# Reading the interface of a minibinder against a Pseudomonas protein

The target is a peptidoglycan binding domain-containing protein from Pseudomonas.

Target sequence: MQFRKHHQILIAFSVLLLTACDTKKDQIYQFARCVMATETVAGGSPGEVGIKTGQAVAQYQKDHGLDMNYEEIKGLAEKARLEITGSPELPAPAQVDRAKKIMISDQCKNASS

Starting minibinder sequence: NEELVALIRRLARRYAGERADGFDVDAVYPYVRRKLAEAGKARPAAGISDEVLTRFIQFTQIDYFFEVALAQQ

This is the structural model for those sequences.
Amino acid sequence: MQFRKHHQILIAFSVLLLTACDTKKDQIYQFARCVMATETVAGGSPGEVGIKTGQAVAQYQKDHGLDMNYEEIKGLAEKARLEITGSPELPAPAQVDRAKKIMISDQCKNASS
Amino acid sequence: NEELVALIRRLARRYAGERADGFDVDAVYPYVRRKLAEAGKARPAAGISDEVLTRFIQFTQIDYFFEVALAQQ
């Protein structure tokens, strides 16, 4: 509430820091998602998709001064992979269709450029 | 379990020809076993088609090789 001016400033500052961390997570997630979708549409083998995405994410971190935790990046990448592949129960063509929709999305059209 | 290993090796050979660059069944088998256990599929061969299991293996390869590539940087 409206306690004291300096307490509200400290609370607001803490919220801004947490928001900045969420923004970094979203940047990594969207980039990994976009690269993985692109490599899937290109017809890369599972190994190629994994290697190329991992190398690209590592480079993206360096280029943007990001220092996100390795385990968090793994978790975000698994989430992105699941968004593309879906369940193993889904028909095989569904991966490519999902990847195409991601690749042409506004978020991915702007991510690398 | 010998049945699961044989199945993974068969499916890997089916997809490992000239298109399966970097695919190594022995390298990814422990990872696949762990991921199946985490998903609660203790008996993956029973009631799971070869096609579904193949897709599961492919998905875990994506995750495994992503982790390897990320760790090397």
């Amino acid at each position: 509430m409206q306690f004291r001016k300096h307490h509200q400033i400290l609370i607001a500052f803490s919220v801004l820091l947490l928001t900045a961390c969420d923004t970094k997570k979203d940047q990594i997630y969207q980039f990994a998602r976009c690269v993985m979708a692109t490599e899937t549409v290109a017809g890369g083998s599972p190994g190629e998709v994994g290697i190329k995405t991992g190398q690209a994410v590592a480079q993206y971190q360096k280029d943007h001064g990001l220092d996100m935790n390795y385990e968090e990046i793994k978790g975000l990448a698994e989430k992105a992979r699941l968004e593309i592949t879906g369940s193993p129960e889904l028909p095989a063509p569904a991966q490519v269709d999902r990847a195409k929709k991601i690749m042409i999305s506004d978020q991915c059209k702007n991510a690398s450029s | 379990n010998e049945e699961l290993v044989a199945l993974i090796r068969r499916l890997a050979r089916r997809y490992a020809g000239e298109r399966a660059d970097g695919f190594d069944v022995d390298a990814v088998y422990p990872y696949v076993r762990r991921k199946l256990a985490e998903a609660g599929k203790a008996r993956p061969a029973a009631g799971i088609s070869d096609e579904v299991l193949t897709r599961f293996i492919q998905f875990t390869q994506i995750d495994y090789f992503f982790e390897v590539a990320l760790a090397q940087q």

All structures and substitution effects are inferred from computational predictions rather than measured.

## Along the binder's third helix

The binder bearing p.Val52Tyr/p.Ala69Tyr is predicted to fall far short of the starting design. Originally, binder Val52 rests against target Pro88 and Glu89, while binder Ala69, further along helix 3, meets target Ile51 and Gly54. The variant cannot be placed reliably on the target. Tyrosine may be too bulky at either site, but the two effects cannot be separated. The starting design remains the best design so far, and only improvements are carried forward.

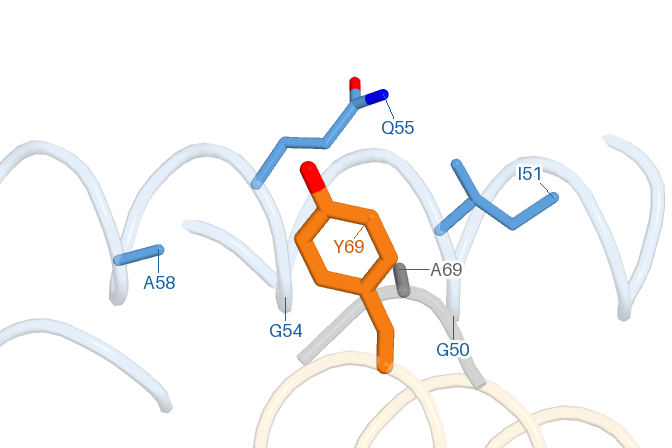
The p.Ala69Tyr site near target Ile51, Gly54 and Ala58, with the old side chain in gray, the new one in orange and target residues in blue. Each close-up shows one of several predicted models, with close polar atoms joined by dashes; the text counts only contacts that most of the models share.

Carrying p.Arg55Lys/p.Phe65Ile, the design is expected to bind much more weakly than the best design so far. Binder Arg55 hydrogen-bonds to the backbone of target Pro88 and Leu90, and binder Phe65 lies across target Gly47, Gly50 and Ile51. No dependable binding mode emerges after the change. Lysine keeps the charge but lacks arginine's broad hydrogen-bonding group, and isoleucine lacks a flat ring; either loss could matter.

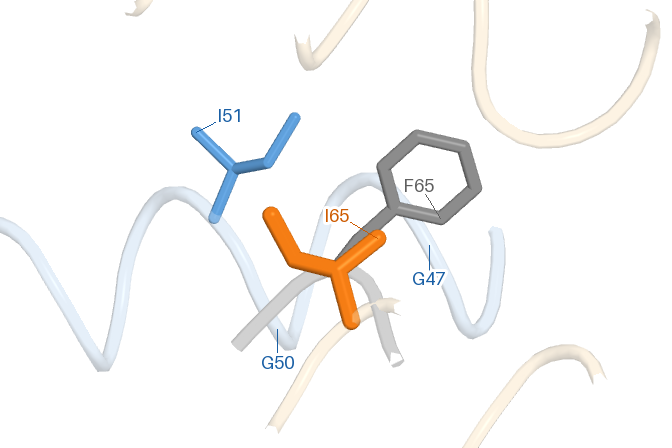
The p.Phe65Ile substitution beside target Gly47, Gly50 and Ile51.

## Around target Glu78 and Arg81

The predicted interface for p.Arg19Glu/p.Asp63Gly is far worse than that of the best design so far. Binder Arg19, in a loop, only grazes target Ser45, whereas binder Asp63, in helix 3, forms a salt bridge with target Arg81. The variant's placement is uncertain. Glycine removes the bridging carboxylate and tends to loosen helices, making it the likelier cause, although the charge reversal in the loop may contribute.

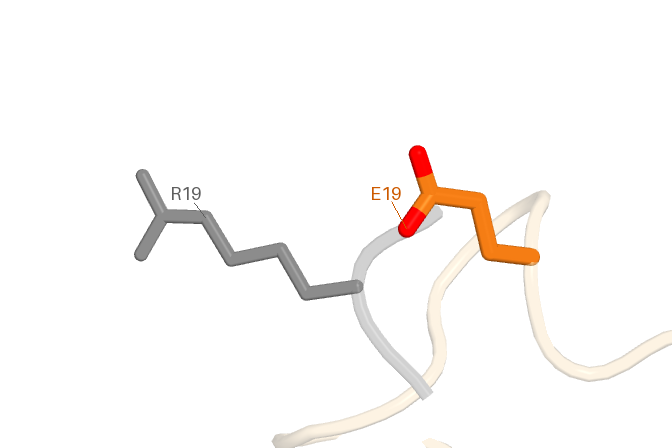
The p.Arg19Glu site, with the variant laid onto the earlier design's pose and no target residue near enough to draw.

The binder bearing p.Asp63Glu is predicted to underperform the best design so far. Glutamate preserves the charge, yet the modelled complex is too uncertain to show its contacts. Binder Asp63 sits near target Glu78 as well as Arg81, so an extra methylene may shift the carboxylate away from its partner or toward the like charge.

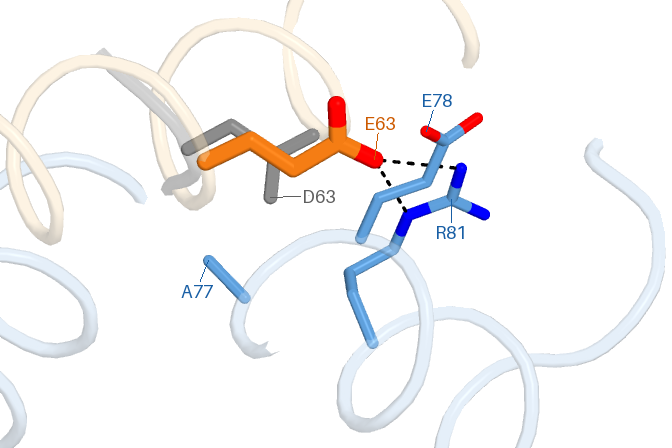
The p.Asp63Glu substitution with target Ala77, Glu78 and Arg81.

With p.Asp63Lys, the design is modelled as a far weaker binder than the best design so far. Lysine could in principle pair with target Glu78, but it gives up the salt bridge to target Arg81 and brings a positive charge toward it. No convincing arrangement is found. Since glutamate costs less, negative charge appears to matter here, along with side-chain length.

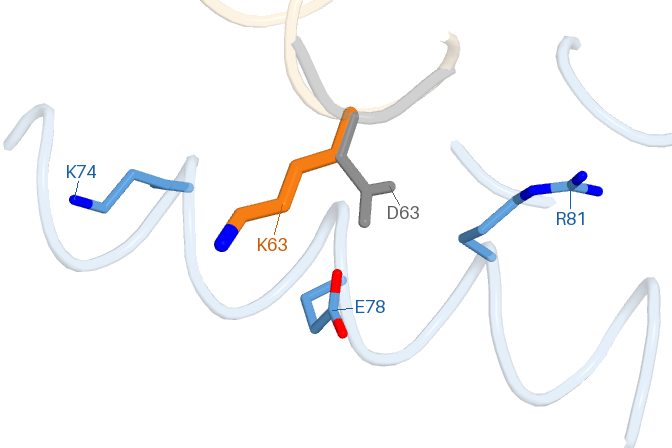
The p.Asp63Lys substitution among target Lys74, Glu78 and Arg81.

## The target helix from Pro46 to Lys62

For p.Phe65Gln/p.Phe66Val, the computed interface is about equal to that of the best design so far. Binder Gln65 retains the old ring's contacts with target Gly47, Gly50 and Ile51. Binder Val66 still meets target Gly50 and Thr53 but no longer reaches Gly54, Val57, Ile73 or Ala77. Elsewhere, binder Arg55, Gln61 and Leu70 gain contacts with target Pro93, Gly47 and Gly54, respectively, while binder Ala71 leaves target Tyr70. These adjustments may offset the smaller side chains. Neither substitution is kept.

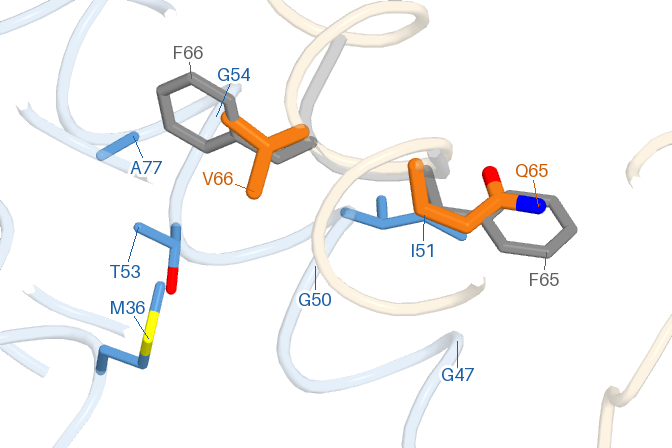
The p.Phe65Gln/p.Phe66Val pair with target residues including Gly47, Gly50, Ile51 and Thr53.

The binder bearing p.Gly47Asn/p.Gln58Asn is predicted to perform like the best design so far. The binder's own position 47 lies in a loop and makes no lasting target contact as either residue. In helix 3, binder Asn58 touches target Pro46 just as Gln58 does. The unchanged contacts fit the neutral result, and the pair is not retained.

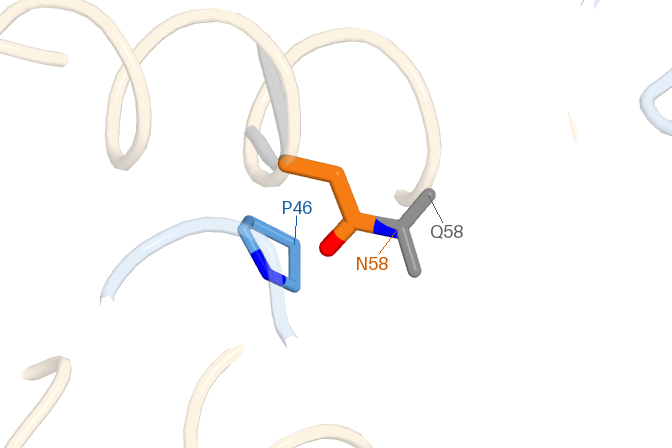
The p.Gln58Asn substitution next to target Pro46.

Carrying p.Gln73Tyr, the design is expected to be a much weaker binder than the best design so far. Gln73, the binder's last residue, leans against target Ala58; with tyrosine there, the binder has no well-defined position on the target. A large ring may fit poorly at this edge, but the modest original contact does not explain so large a loss.

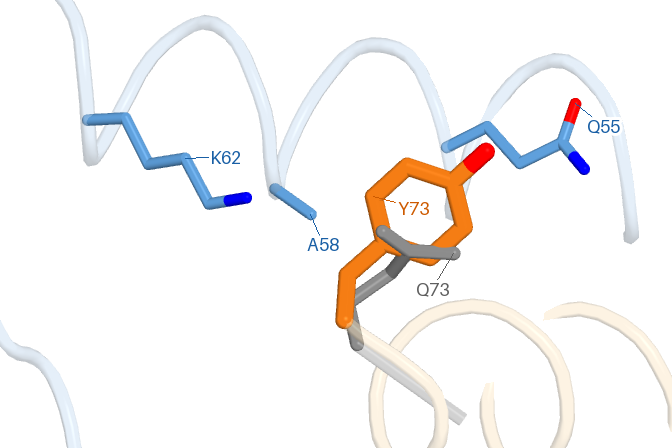
The p.Gln73Tyr substitution near target Gln55, Ala58 and Lys62.

## The target's Pro88 loop and its neighbours

The predicted interface for p.Arg55Val is far poorer than that of the best design so far. Besides hydrogen-bonding to the target loop's backbone, binder Arg55 lies against target Pro88 and Ala92. Valine has neither the reach nor the side-chain donors to do the same, and no reliable complex results. This single substitution suggests that the arginine anchors helix 3 to the loop.

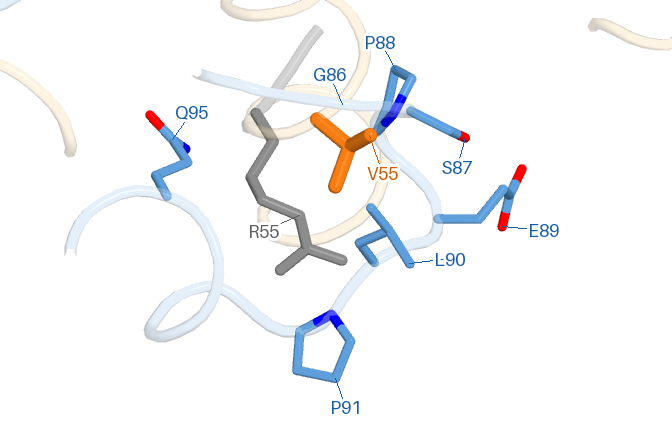
The p.Arg55Val variant laid onto the earlier design's pose, near target Pro88, Glu89 and Leu90.

The binder bearing p.Arg55His/p.Ile62Tyr is predicted to underperform the best design so far by a wide margin. Binder Ile62 nestles among target Met36, Pro46, Val49 and Arg81, where tyrosine may be too large. Histidine, meanwhile, probably cannot reproduce the hydrogen bonds of binder Arg55. The new contacts cannot be established, and losing the arginine could alone account for the result.

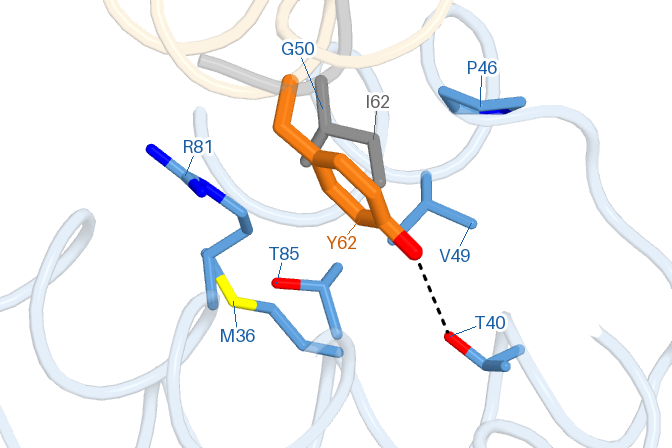
The p.Ile62Tyr substitution among target Met36, Pro46, Val49 and Arg81.

With p.Phe59Gln/p.Gln61Met, the design is modelled as a far stronger binder than the best design so far. Binder Phe59 contacts target Arg81, Thr85, Pro88 and Gln95. Glutamine keeps all but the last and adds a hydrogen bond to Arg81, plausibly suiting this partly polar patch better. Binder position 61 only brushes target Pro46, before and after.

Elsewhere, binder Phe23 meets target Ile51, binder Arg43 forms a salt bridge with target Glu89, and binder Arg55 settles against target Leu90. The contacts point toward Gln59, but neither substitution is tested alone. Both are carried forward in the new best design so far.

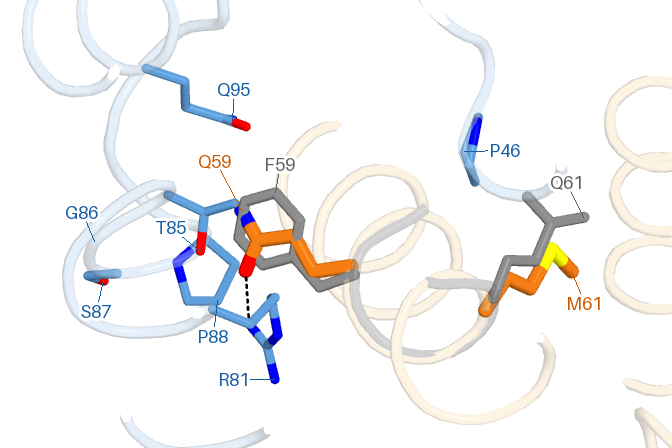
The p.Phe59Gln/p.Gln61Met pair with target Pro46, Arg81, Thr85, Pro88 and Gln95.

## The binder's aromatic side chains

For p.Phe66Trp, the computed interface is far worse than that of the best design so far. Binder Phe66 sits between target helices, with Gly50, Thr53, Gly54 and Val57 on one side and Ile73 and Ala77 on the other. The tryptophan variant finds no trustworthy placement, suggesting that its larger ring system exceeds the available space.

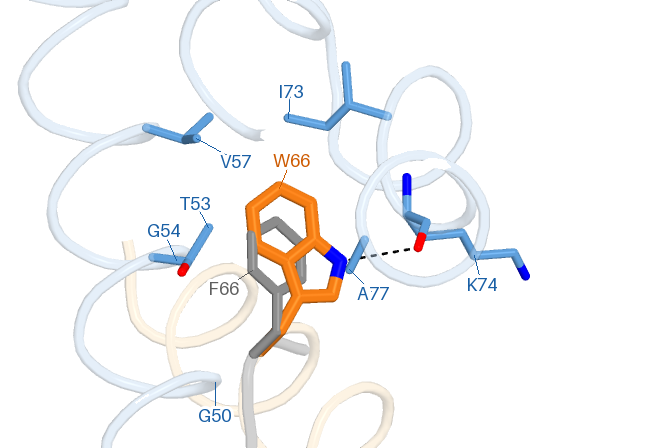
The p.Phe66Trp substitution amid target Gly50, Thr53, Val57, Ile73 and Ala77.

The binder bearing p.Phe66Asn is predicted to fall far below the best design so far. It adopts a different pose, in which binder Asn66 hydrogen-bonds to the backbone of target Gly50 and touches target Gly54 and Tyr70. The contacts with target Thr53, Val57, Ile73 and Ala77 disappear. Given that valine is tolerated in the earlier paired design, this pocket seems to prefer a nonpolar side chain no larger than phenylalanine.

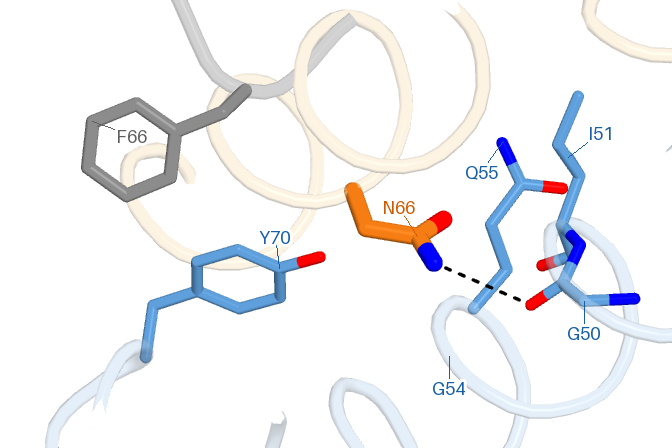
The p.Phe66Asn site, with the old binder laid onto the new pose, near target Gly50, Gly54 and Tyr70.

Carrying p.Phe23His/p.Phe56Leu, the design is expected to bind more weakly than the best design so far. Binder Leu56 preserves the contact with target Pro88, but His23, in a binder loop, loses phenylalanine's hold on target Ile51. Binder Lys35 also comes close to the like-charged target Arg81. Lost nonpolar contact and added repulsion could both contribute, and neither substitution can be singled out.

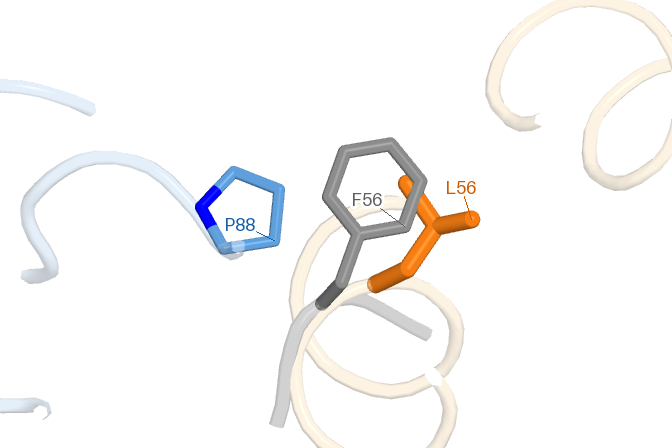
The p.Phe56Leu substitution against target Pro88.

The predicted interface for p.Phe65Tyr is better than that of the best design so far. Binder Tyr65 covers the same target Gly47, Gly50 and Ile51, where the glycines leave a flat surface suited to a ring. No hydrogen bond from the new hydroxyl is evident, so the benefit may be indirect: binder Phe23 now also reaches target Gly47 and Glu48.

Other shifts look less helpful. Binder Arg9 approaches target Arg81, binder Arg43 loses its salt bridge, and binder Tyr15 and Val52 leave target Pro46 and Pro88, respectively. The contacts thus explain the gain only in part. Tyr65 joins Gln59 and Met61 in the best design so far.

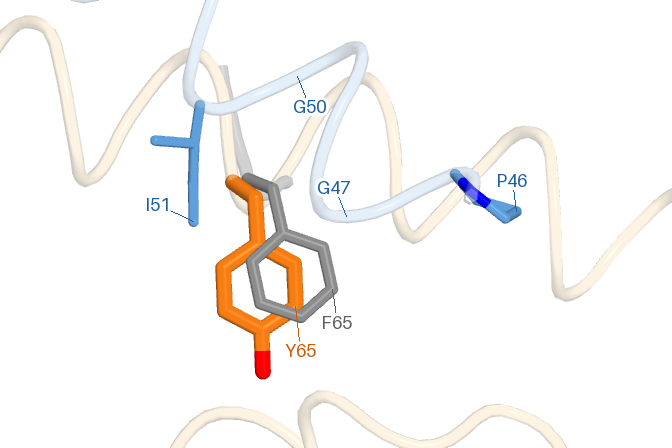
The p.Phe65Tyr substitution over target Pro46, Gly47, Gly50 and Ile51.

## The charged patch and the interface rim

The binder bearing p.Phe23Ser/p.Asp63Leu is predicted to perform far worse than the best design so far. Binder Ser23 gives up the ring's contacts with target Gly47, Glu48 and Ile51. Binder Leu63 fits against target Ala77, Glu78 and Arg81 but cannot form aspartate's salt bridge, and binder Arg55 loses a hydrogen bond to the backbone of target Glu89. Gains elsewhere, including a salt bridge from binder Lys35 to target Glu78, apparently do not compensate. Either substitution could be responsible.

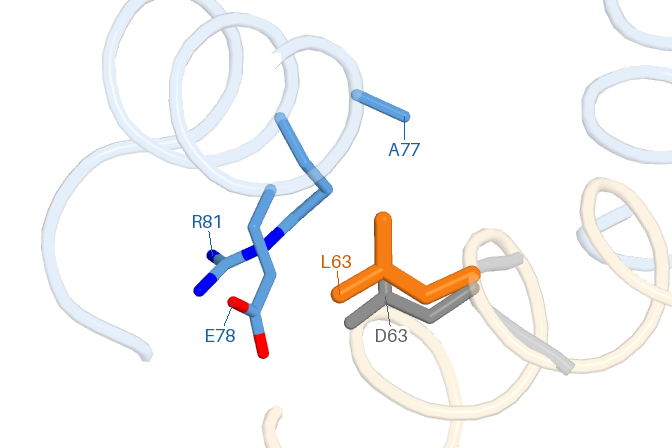
The p.Asp63Leu substitution beside target Ala77, Glu78 and Arg81.

With p.Gly17Pro/p.Gln73Asn, the design is modelled as a weaker binder than the best design so far. In binder helix 1, Pro17 touches target Gly47 and Ile51, where glycine makes no persistent contact. Binder Asn73 trades the contact with target Ala58 for a backbone hydrogen bond to target Lys62. Binder Tyr15 gains a backbone hydrogen bond with target Gly47 and binder Arg43 regains its salt bridge, but binder Phe23 withdraws from target Gly47 and Glu48. Proline may distort the nearby backbone, although its effect is not isolated. Added contacts need not mean a better interface, and the pair is dropped.

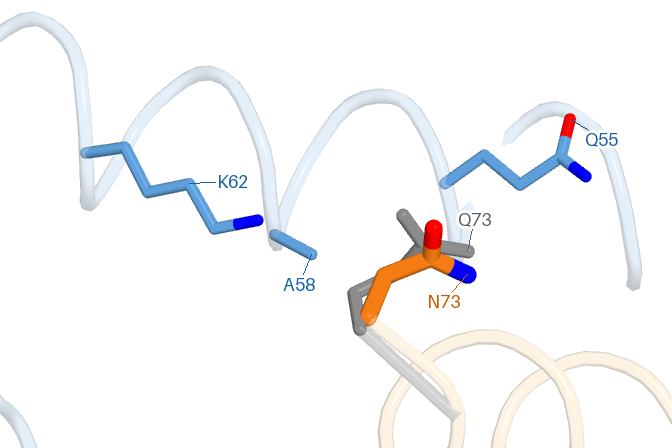
The p.Gln73Asn substitution near target Gln55, Ala58 and Lys62.

## The interface as a whole

The overall best design carries p.Phe59Gln/p.Gln61Met/p.Phe65Tyr. Its interface is modelled with confidence and is predicted to be far better than that of the starting design.

Final sequence: NEELVALIRRLARRYAGERADGFDVDAVYPYVRRKLAEAGKARPAAGISDEVLTRFIQQTMIDYYFEVALAQQ

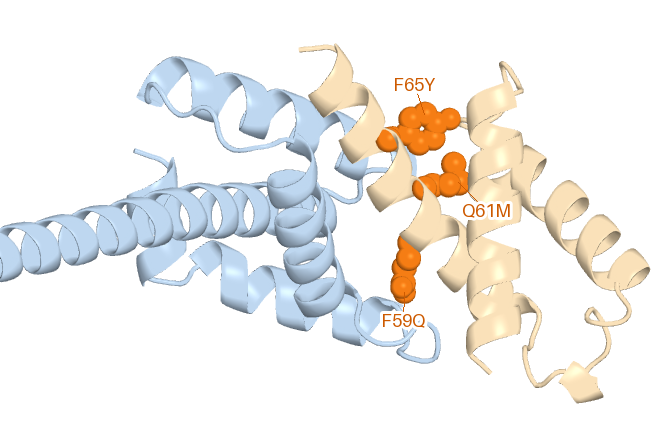
The whole final complex, with the target in pale blue, the binder in pale orange and the side chains that differ from the start as orange spheres.

The predictions favor a binder whose third helix presents both polar and nonpolar patches. In the polar patch, binder Arg55 supplies long-reaching hydrogen-bond donors to the backbone of target Pro88, Glu89 and Leu90. Target Arg81 is met by a short acid at binder position 63 and an amide at 59, the latter favored in combination with Met61.

Over the target's glycine-rich helix, the predictions favor tyrosine at binder position 65 and a nonpolar residue no larger than phenylalanine at 66. Binder Ile62, Ala69 and Leu70 extend this surface, helped by Phe23 from a loop, though their individual requirements are not isolated.

The predictions disfavor replacing binder Arg55, lengthening Asp63 or removing its negative charge, placing tryptophan or asparagine at 66, and ending the chain with tyrosine. Tyrosine at binder position 52, 62 or 69 and polar replacements for Phe23 also warrant caution, although that evidence comes only from paired substitutions.